# Designing a nanobody against an archaeal pentapeptide repeat-containing protein

The target, a pentapeptide repeat-containing protein from Archaea: MVLSGSATDEEETPLDYSYQNKKGVLLRRGNHPRSNFKRAILDDADLTEGNFVESNFNRASMVGIDLMKSAFDGSDFRGADLRKARLNLSNFNNCQFKGADIRGIRGRYAIWQGSDWWNAKLDDDLAKALAKKWPRPKDD

The starting nanobody (both chains are numbered sequentially): EVQLQASGGGLVQAGGSLRLSCAASRSLSDFRLVGWYRQAPGKQRELVASISIGGFTYYPDSVKGRFAISRDNAENTVYLQMNSLKPEDTAVYYCNTIDFEAEEFWGQGTQVTVSS

Here is the predicted structure of the unmutated complex.
């Protein structure tokens, strides 16, 4: 039996909130891959348990945002303000973090494979933990 | 301890298809992310597909539209369907799982060779 129209394919709803004030927006369990949040205000928003792969958060304000248990693989966080965000159990594979501010995050069990977390502004304790588990690659 | 057995590699002509399988020794529900990586000679290992426990998939641009990851929870097996293969896809392919404590587990690689 072939299951046509898997929920992810038929329910994908890319969003464009670029440059918009969406503070506190509720996107829990949303299926929003390839969304544009460039320079959006997403402070205190709820993006938990959702799909945001390949999304643009360039220079977004994300202070206190809740990203727990969500997928962000391939996303752009360059210049984003993520201070005090909750990142627990979220996937940040192949993300860009140059210029991002991740001080004060809660990130237990986040996945950082292929992400340049060392280019972000971050607490010393966090940097030590990430360097141990997700080391900066040694290019050949 | 988690054991991952990857299989299904081989030699295929350009434009052809292969399906890789990765059998896990534990329930796939123990893992929040399952993925396939590849490594060609002289290159870094790179992610080519992943699927989260919630079913959200990710593919880098180099394979998007040609590769599809899926899983069969009843068989504890993850699949990578590779279509429209190109010589550039020649590599050793590895399956990887990550549990809820962010512990990674890697399978043995399977060679895929795409002839022109």
């Amino acid at each position: 039996m072939v299951l046509s129209g898997s929920a992810t394919d038929e329910e994908e709803t890319p969003l464009d909130y670029s440059y918009q004030n969406k503070k506190g927006v509720l996107l829990r369990r949303g299926n929003h891959p390839r969304s544009n949040f460039k320079r959006a205000i997403l402070d205190d928003a709820d993006l938990t348990e959702g799909n945001f792969v390949e999304s643009n958060f360039n220079r977004a304000s994300m202070v206190g945002i809740d990203l727990m248990k969500s997928a962000f693989d391939g996303s752009d966080f360059r210049g984003a303000d993520l201070r005090k965000a909750r990142l627990n159990l979220s996937n940040f594979n192949n993300c860009q973090f140059k210029g991002a501010d991740i001080r004060g995050i809660r990130g237990r069990y986040a996945i950082w494979q292929g992400s340049d977390w060392w280019n972000a502004k971050l607490d010393d304790d966090l940097a030590k933990a990430l360097a141990k588990k997700w080391p900066r690659p040694k290019d050949d | 301890e988690v054991q991952l057995q990857a299989s299904g590699g081989g030699l295929v002509q350009a434009g052809g298809s292969l399906r890789l399988s990765c059998a896990a020794s534990r329930s796939l529900s123990d893992f929040r992310l399952v993925g396939w990586y590849r490594q060609a000679p002289g290159k870094q290992r790179e992610l080519v597909a992943s699927i989260s426990i919630g079913g959200f998939t990710y593919y880098p641009d180099s394979v998007k539209g040609r590769f599809a990851i899926s899983r069969d929870n009843a068989e504890n097996t993850v699949y990578l369907q590779m279509n429209s293969l190109k010589p550039e896809d020649t590599a050793v392919y590895y399956c990887n799982t990550i549990d809820f404590e962010a512990e990674e587990f890697w399978g043995q690689g399977t060679q895929v060779t795409v002839s022109s």

All structures here are computed rather than measured, so every effect on binding is a prediction.

## The binding loops and the target's repeat face

Problem: Choose one label for the predicted effect of Y58K, in the binder's CDR2: beneficial, detrimental or neutral.

Solution: Strongly detrimental. Tyr58 lies against the target's Glu54, Asp73 and Gly74, whereas the lysine candidate cannot be placed reliably. A positive charge might seem suited to two acidic neighbours, but the broad ring probably matters more.

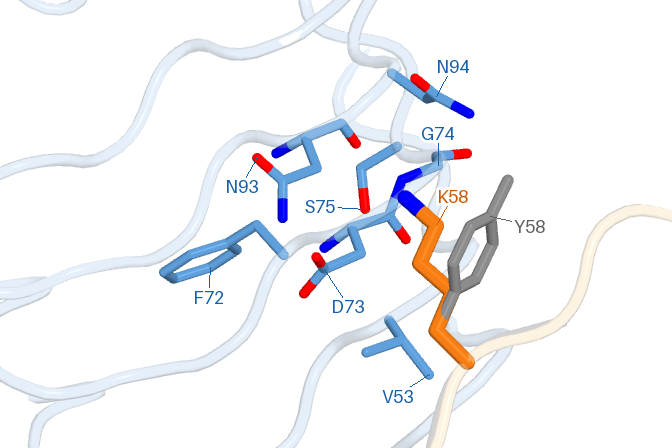
Y58K laid onto the earlier pose near the target's Asp73, Gly74 and Asn94, with the old side chain gray, the new one orange and target residues blue. These views use one predicted model apiece and draw its polar contacts as dashes; the description keeps to bonds found in a majority of the models.

Problem: Do L33Q in CDR1, with A102G and E104I in CDR3, compromise predicted recognition of the target?

Solution: No, recognition is essentially unaffected, and the starting design remains the incumbent. Where Leu33 only grazes the target, Gln33 hydrogen-bonds to its Asn91. Gly102 gives up most of alanine's contact with target Tyr109, while Ile104 meets target Trp134 as glutamate does. Gains and losses may cancel.

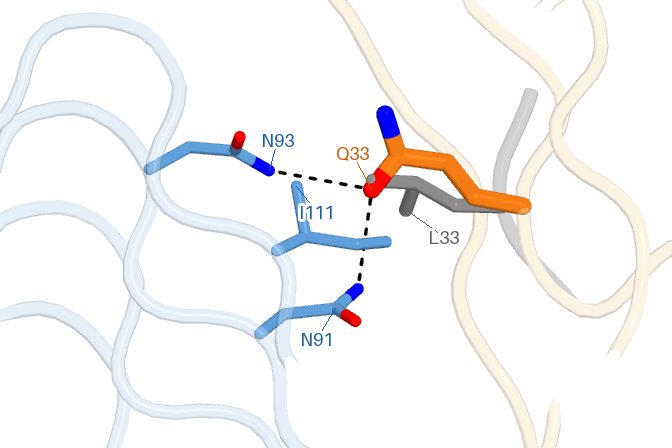
L33Q beside the target's Asn91, Asn93 and Ile111.

Problem: True or false: S50E, in CDR2, is predicted to make the nanobody a weaker binder.

Solution: True, much weaker. Ser50 sits just within reach of the target's Asp73, and glutamate leaves the model without a dependable complex. A longer, negative side chain would plausibly crowd and repel that aspartate.

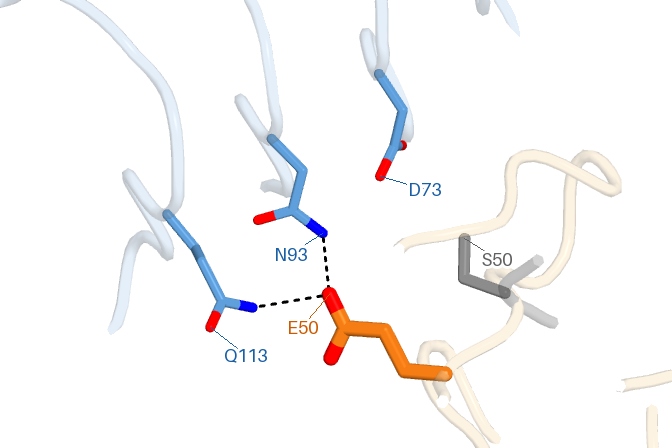
S50E near the target's Asp73, Asn93 and Gln113.

Problem: Determine whether the I98V candidate, mutated in CDR3, retains, exceeds or falls short of the incumbent's predicted binding.

Solution: It exceeds it and becomes the incumbent. Valine keeps isoleucine's hydrophobic contact with the target's Ile111, and the binder's Arg32 gains hydrogen bonds to target Asn91 and the backbone of target Ser90. Removing a methylene group may let the neighbouring loops settle closer.

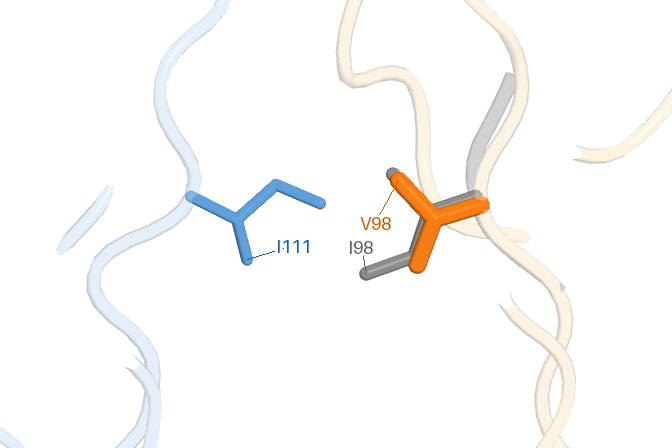
I98V beside the target's Ile111.

## The CDR1 and CDR2 contacts

Problem: Is L33F, in CDR1, predicted to be beneficial, detrimental or neutral?

Solution: Strongly detrimental. Leu33 only brushes the target's Asn91, Asn93 and Ile111, and phenylalanine presses more fully on the latter two. However, the binder's Ala102 loses a backbone hydrogen bond to target Lys133. The ring may be too bulky for this partly polar site, so more contact need not mean a better fit.

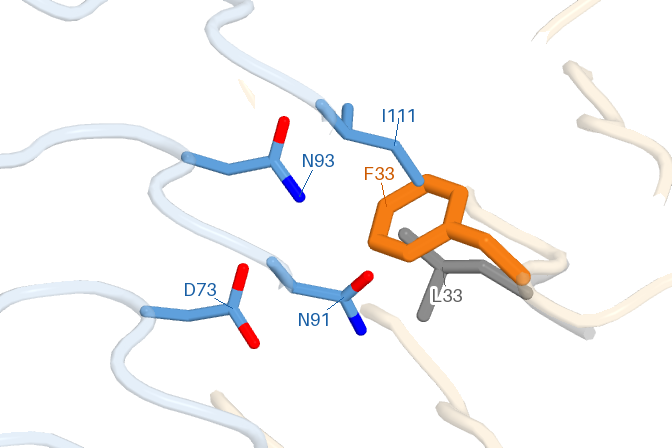
L33F among the target's Asn91, Asn93 and Ile111.

Problem: Do R32H, Y58N and F100L, one in each CDR, compromise predicted recognition?

Solution: Yes, severely, and no credible binding arrangement emerges. In the incumbent, Arg32 rests on the target's Leu89 and Ile111 and hydrogen-bonds to its Ser90, Asn91 and Tyr109. Tyr58 covers its acidic patch and bonds to target Asn94, while Phe100 skims target Leu89 and Tyr109. Losing the Tyr58 ring is a suspect, given Y58K, but no mutation is isolated.

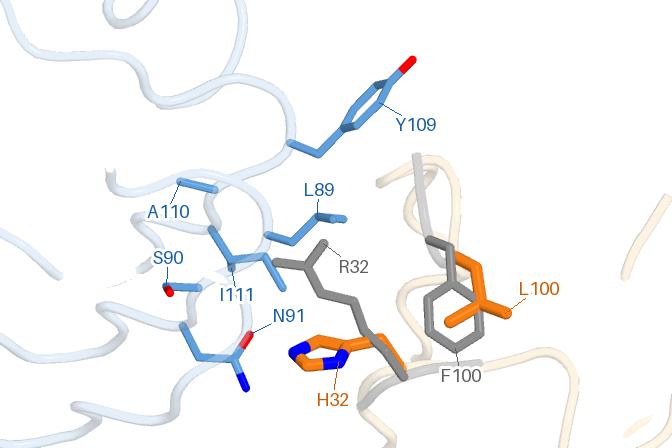
R32H and F100L laid onto the earlier pose near the target's Leu89, Asn91, Tyr109 and Ile111.

Problem: True or false: F56M, in CDR2, weakens predicted binding.

Solution: True, and by a wide margin. Phe56 leans on the target's Asn51, while methionine yields no trustworthy placement. Both side chains are hydrophobic, which suggests that this surface needs the flat, rigid shape of a ring.

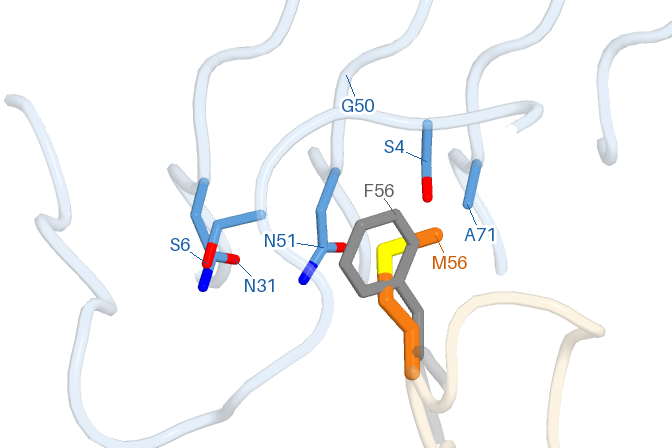
F56M near the target's Gly50, Asn51 and Ala71.

Problem: Does a candidate with R32G in CDR1, F56Y in CDR2 and F100P in CDR3 retain, exceed or fall short of the incumbent's predicted binding?

Solution: It falls short. Gly32 loses all of arginine's steady contacts. Tyr56 reaches more of the target, bonding to its Arg29 backbone, and Pro100 meets target Tyr109. But the nanobody shifts: its Glu101 and Ala102 leave Tyr109, and its Glu103 loses a salt bridge to target Lys133. New contacts elsewhere apparently fail to compensate, though blame cannot be assigned to one mutation.

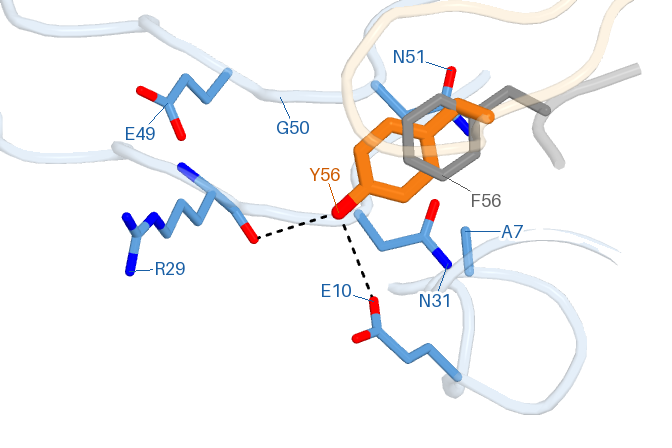
F56Y near the target's Arg29, Asn31, Gly50 and Asn51.

## Around the target's Trp134 and Ile111

Problem: Label the predicted effect of E104V, in CDR3, as beneficial, detrimental or neutral.

Solution: Neutral, so the incumbent stays. Glutamate and valine both lie against the target's Trp134. As isoleucine also keeps this contact, it probably depends on the side chain's carbon atoms and not on charge.

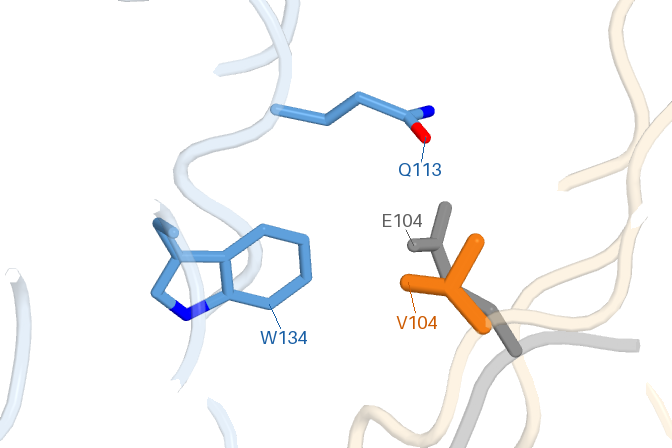
E104V beside the target's Gln113 and Trp134.

Problem: Does L33M, in CDR1, compromise predicted recognition?

Solution: Yes, though less than phenylalanine does. Methionine turns leucine's glancing touch on the target's Ile111 into a firmer contact, but offers no hydrogen bond to target Asn91. The contacts do not explain the decline, but added hydrophobic reach again fails to help.

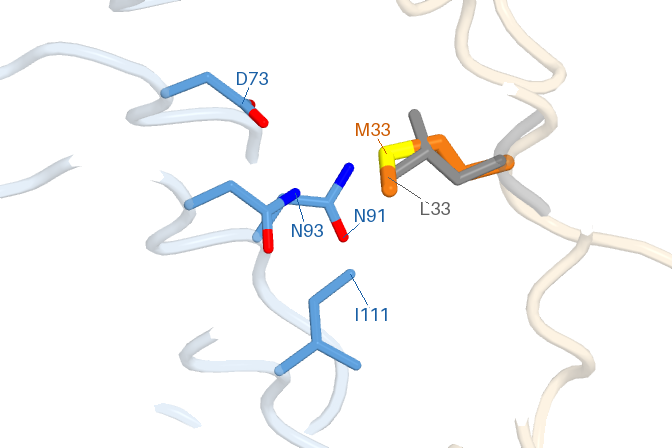
L33M near the target's Asn91, Asn93 and Ile111.

Problem: True or false: Y58H in CDR2, with V98P in CDR3, gives a weaker predicted binder.

Solution: True, far weaker, with no well-defined complex. Histidine is smaller than Tyr58 and may not span the target's Glu54, Asp73, Gly74 and Asn94. Proline removes a backbone NH and could distort the strand that holds Val98 against target Ile111. Either change could be responsible.

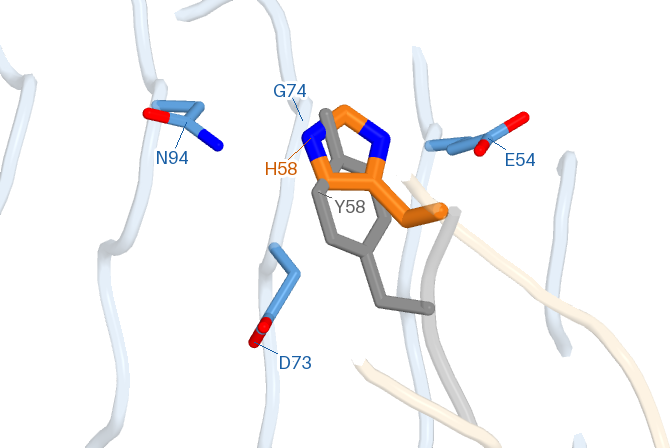
Y58H near the target's Glu54, Asp73, Gly74 and Asn94.

## CDR2, the target's Glu49 loop and neighbouring contacts

Problem: Determine whether F56L in CDR2, with F100R and E101S in CDR3, retains, exceeds or falls short of the incumbent's predicted binding.

Solution: It falls far short, and its position on the target is uncertain. The mutations remove the ring beside target Asn51, put a charge near target Leu89, and shorten a side chain that rests on target Tyr109. The result fits a need for a ring at binder position 56, without isolating it.

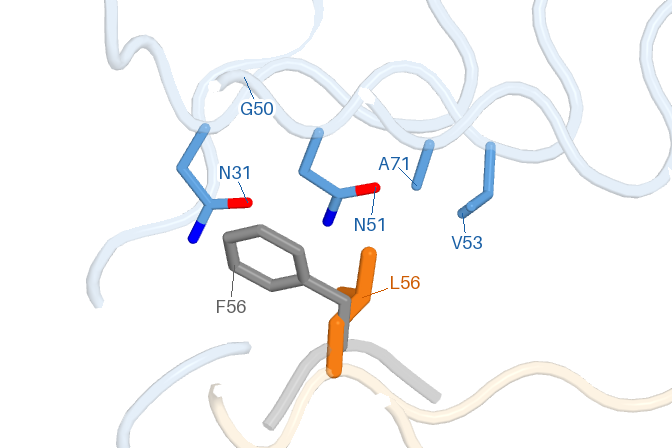
F56L laid onto the earlier pose near the target's Gly50, Asn51 and Ala71.

Problem: Which label fits the predicted effect of G54L, in CDR2: beneficial, detrimental or neutral?

Solution: Beneficial, and this candidate becomes the incumbent. The binder's Gly54 makes no lasting contact, whereas leucine reaches the target's Glu49. Even a charged residue has a hydrocarbon stem, and leucine probably fills empty space against it.

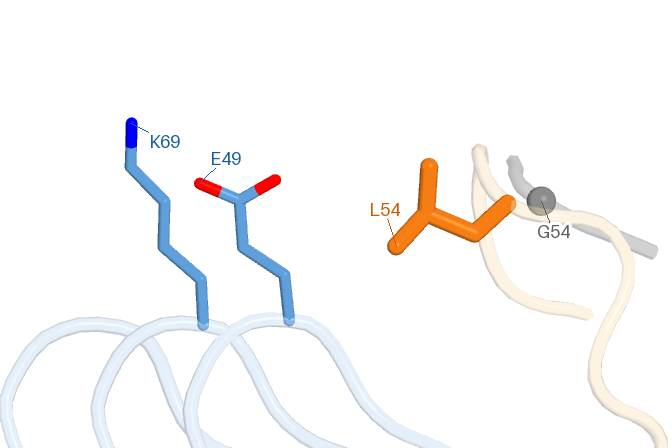
G54L near the target's Glu49 and Lys69.

Problem: Do F56Y and T57K, both in CDR2, compromise predicted recognition?

Solution: No, recognition improves, and both are carried forward. Tyr56 keeps phenylalanine's contacts with the target's Gly50, Asn51 and Ala71, reaches its Ala7, and hydrogen-bonds to the backbone of its Glu49. Lys57, like threonine, only grazes target Val53. Tyrosine makes the more visible difference, but the pair share the credit.

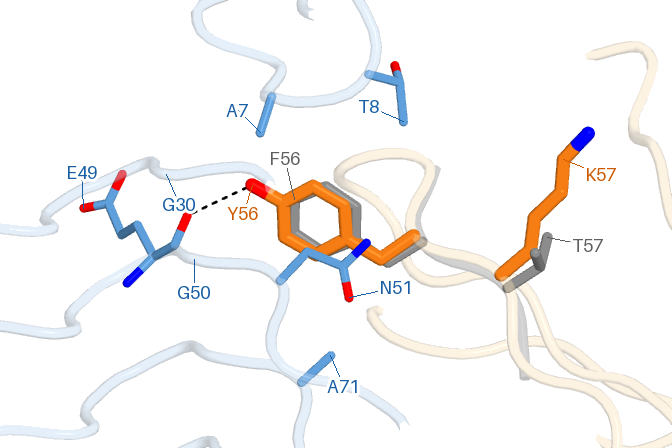
F56Y and T57K near the target's Ala7, Glu49, Gly50, Asn51 and Ala71.

Problem: True or false: R32L and L33N in CDR1, with A102V in CDR3, weaken predicted binding.

Solution: False, the candidate is a stronger predicted binder and takes over as incumbent. Leu32 gives up arginine's hydrogen bonds and its contact with target Ile111, but stays on target Leu89. Asn33 keeps leucine's contact with Ile111 and bonds to target Asn91, perhaps taking over part of arginine's role. Val102 lacks alanine's backbone bond to target Lys133 but spans target Tyr109 and Trp134.

Elsewhere, the binder's Ser50 bonds to target Asp73 and its Leu54 reaches target Lys69. The gain belongs to the three mutations together, and shows that Arg32 is replaceable in this setting.

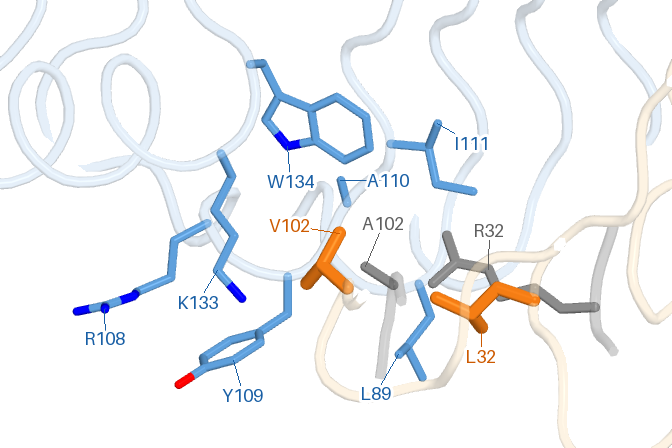
R32L and A102V near the target's Leu89, Tyr109, Ile111 and Trp134.

Problem: Does Y56F, a reversion in CDR2, retain, exceed or fall short of the incumbent's predicted binding?

Solution: It retains it, and the incumbent keeps tyrosine. Phenylalanine loses the bond to the target's Glu49 backbone but still covers its Gly50, Asn51 and Ala71. In this background, the hydroxyl seems to add little to what the ring provides.

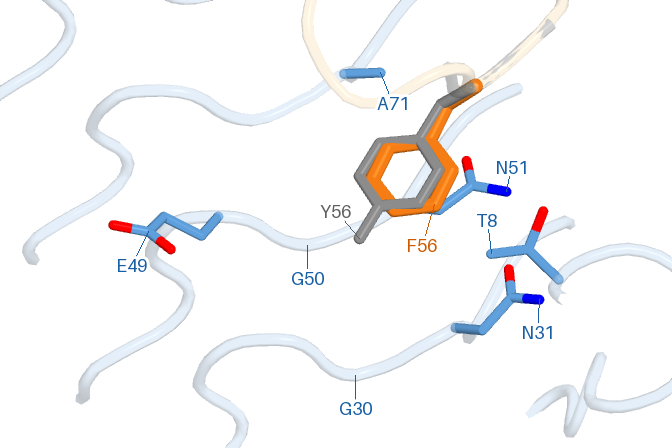
Y56F near the target's Glu49, Gly50, Asn51 and Ala71.

Problem: Choose a label for the predicted effect of Y56N in CDR2 with E104F in CDR3: beneficial, detrimental or neutral.

Solution: Strongly detrimental. Asn56 still meets the target's Asn51 and Ala71, but loses its Gly50 and the bond to its Glu49. Phe104 rests on target Trp134, as glutamate does. Earlier candidates point to the missing ring at binder position 56, although phenylalanine at 104 is never tested alone.

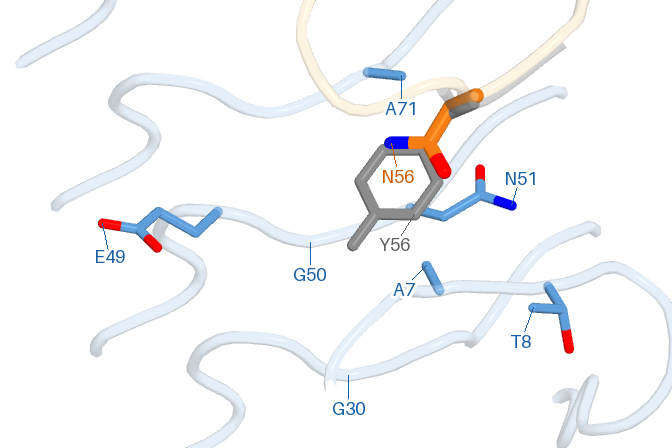
Y56N near the target's Glu49, Gly50, Asn51 and Ala71.

## What this target wants

The best design carries R32L, L33N, G54L, F56Y, T57K, I98V and A102V. Its interface is modelled with confidence, and its predicted binding is far better than that of the starting nanobody.

Its sequence: EVQLQASGGGLVQAGGSLRLSCAASRSLSDFLNVGWYRQAPGKQRELVASISILGYKYYPDSVKGRFAISRDNAENTVYLQMNSLKPEDTAVYYCNTVDFEVEEFWGQGTQVTVSS

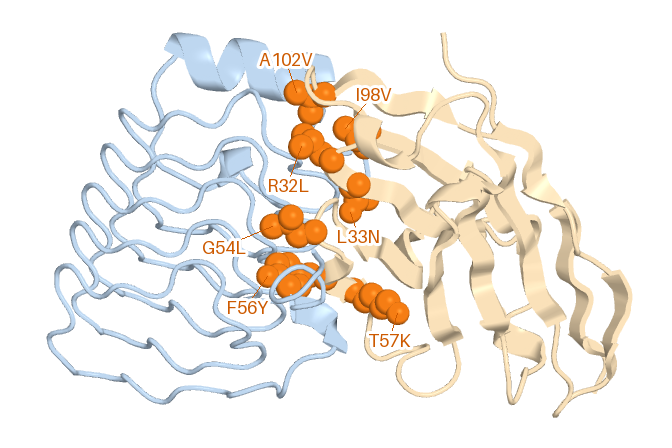
The whole final complex, with the target pale blue, the binder pale orange and the side chains that differ from the start as orange spheres.

In CDR2, the predictions favor two aromatic anchors: tyrosine or phenylalanine at 56, over the target's Gly50, Asn51 and Ala71, and tyrosine at 58, over its Glu54, Asp73 and Gly74. They also favor leucine at binder position 54, against target Glu49 and Lys69, and a small serine at 50, beside target Asp73.

In CDR1 and CDR3, they favor valine at 98 against target Ile111. As a set, they favor leucine at 32 on target Leu89, a compact polar asparagine at 33 beside target Asn91, and valine at 102 against target Tyr109 and Trp134. Binder position 104 accepts glutamate or valine. The salt bridges from binder Lys64 to target Glu54 and from binder Glu103 to target Lys133 persist, though neither is tested directly.

The predictions argue against replacing the rings at binder positions 56 and 58 with non-aromatic side chains, putting glutamate at 50, or filling 33 with a long or bulky hydrophobic residue.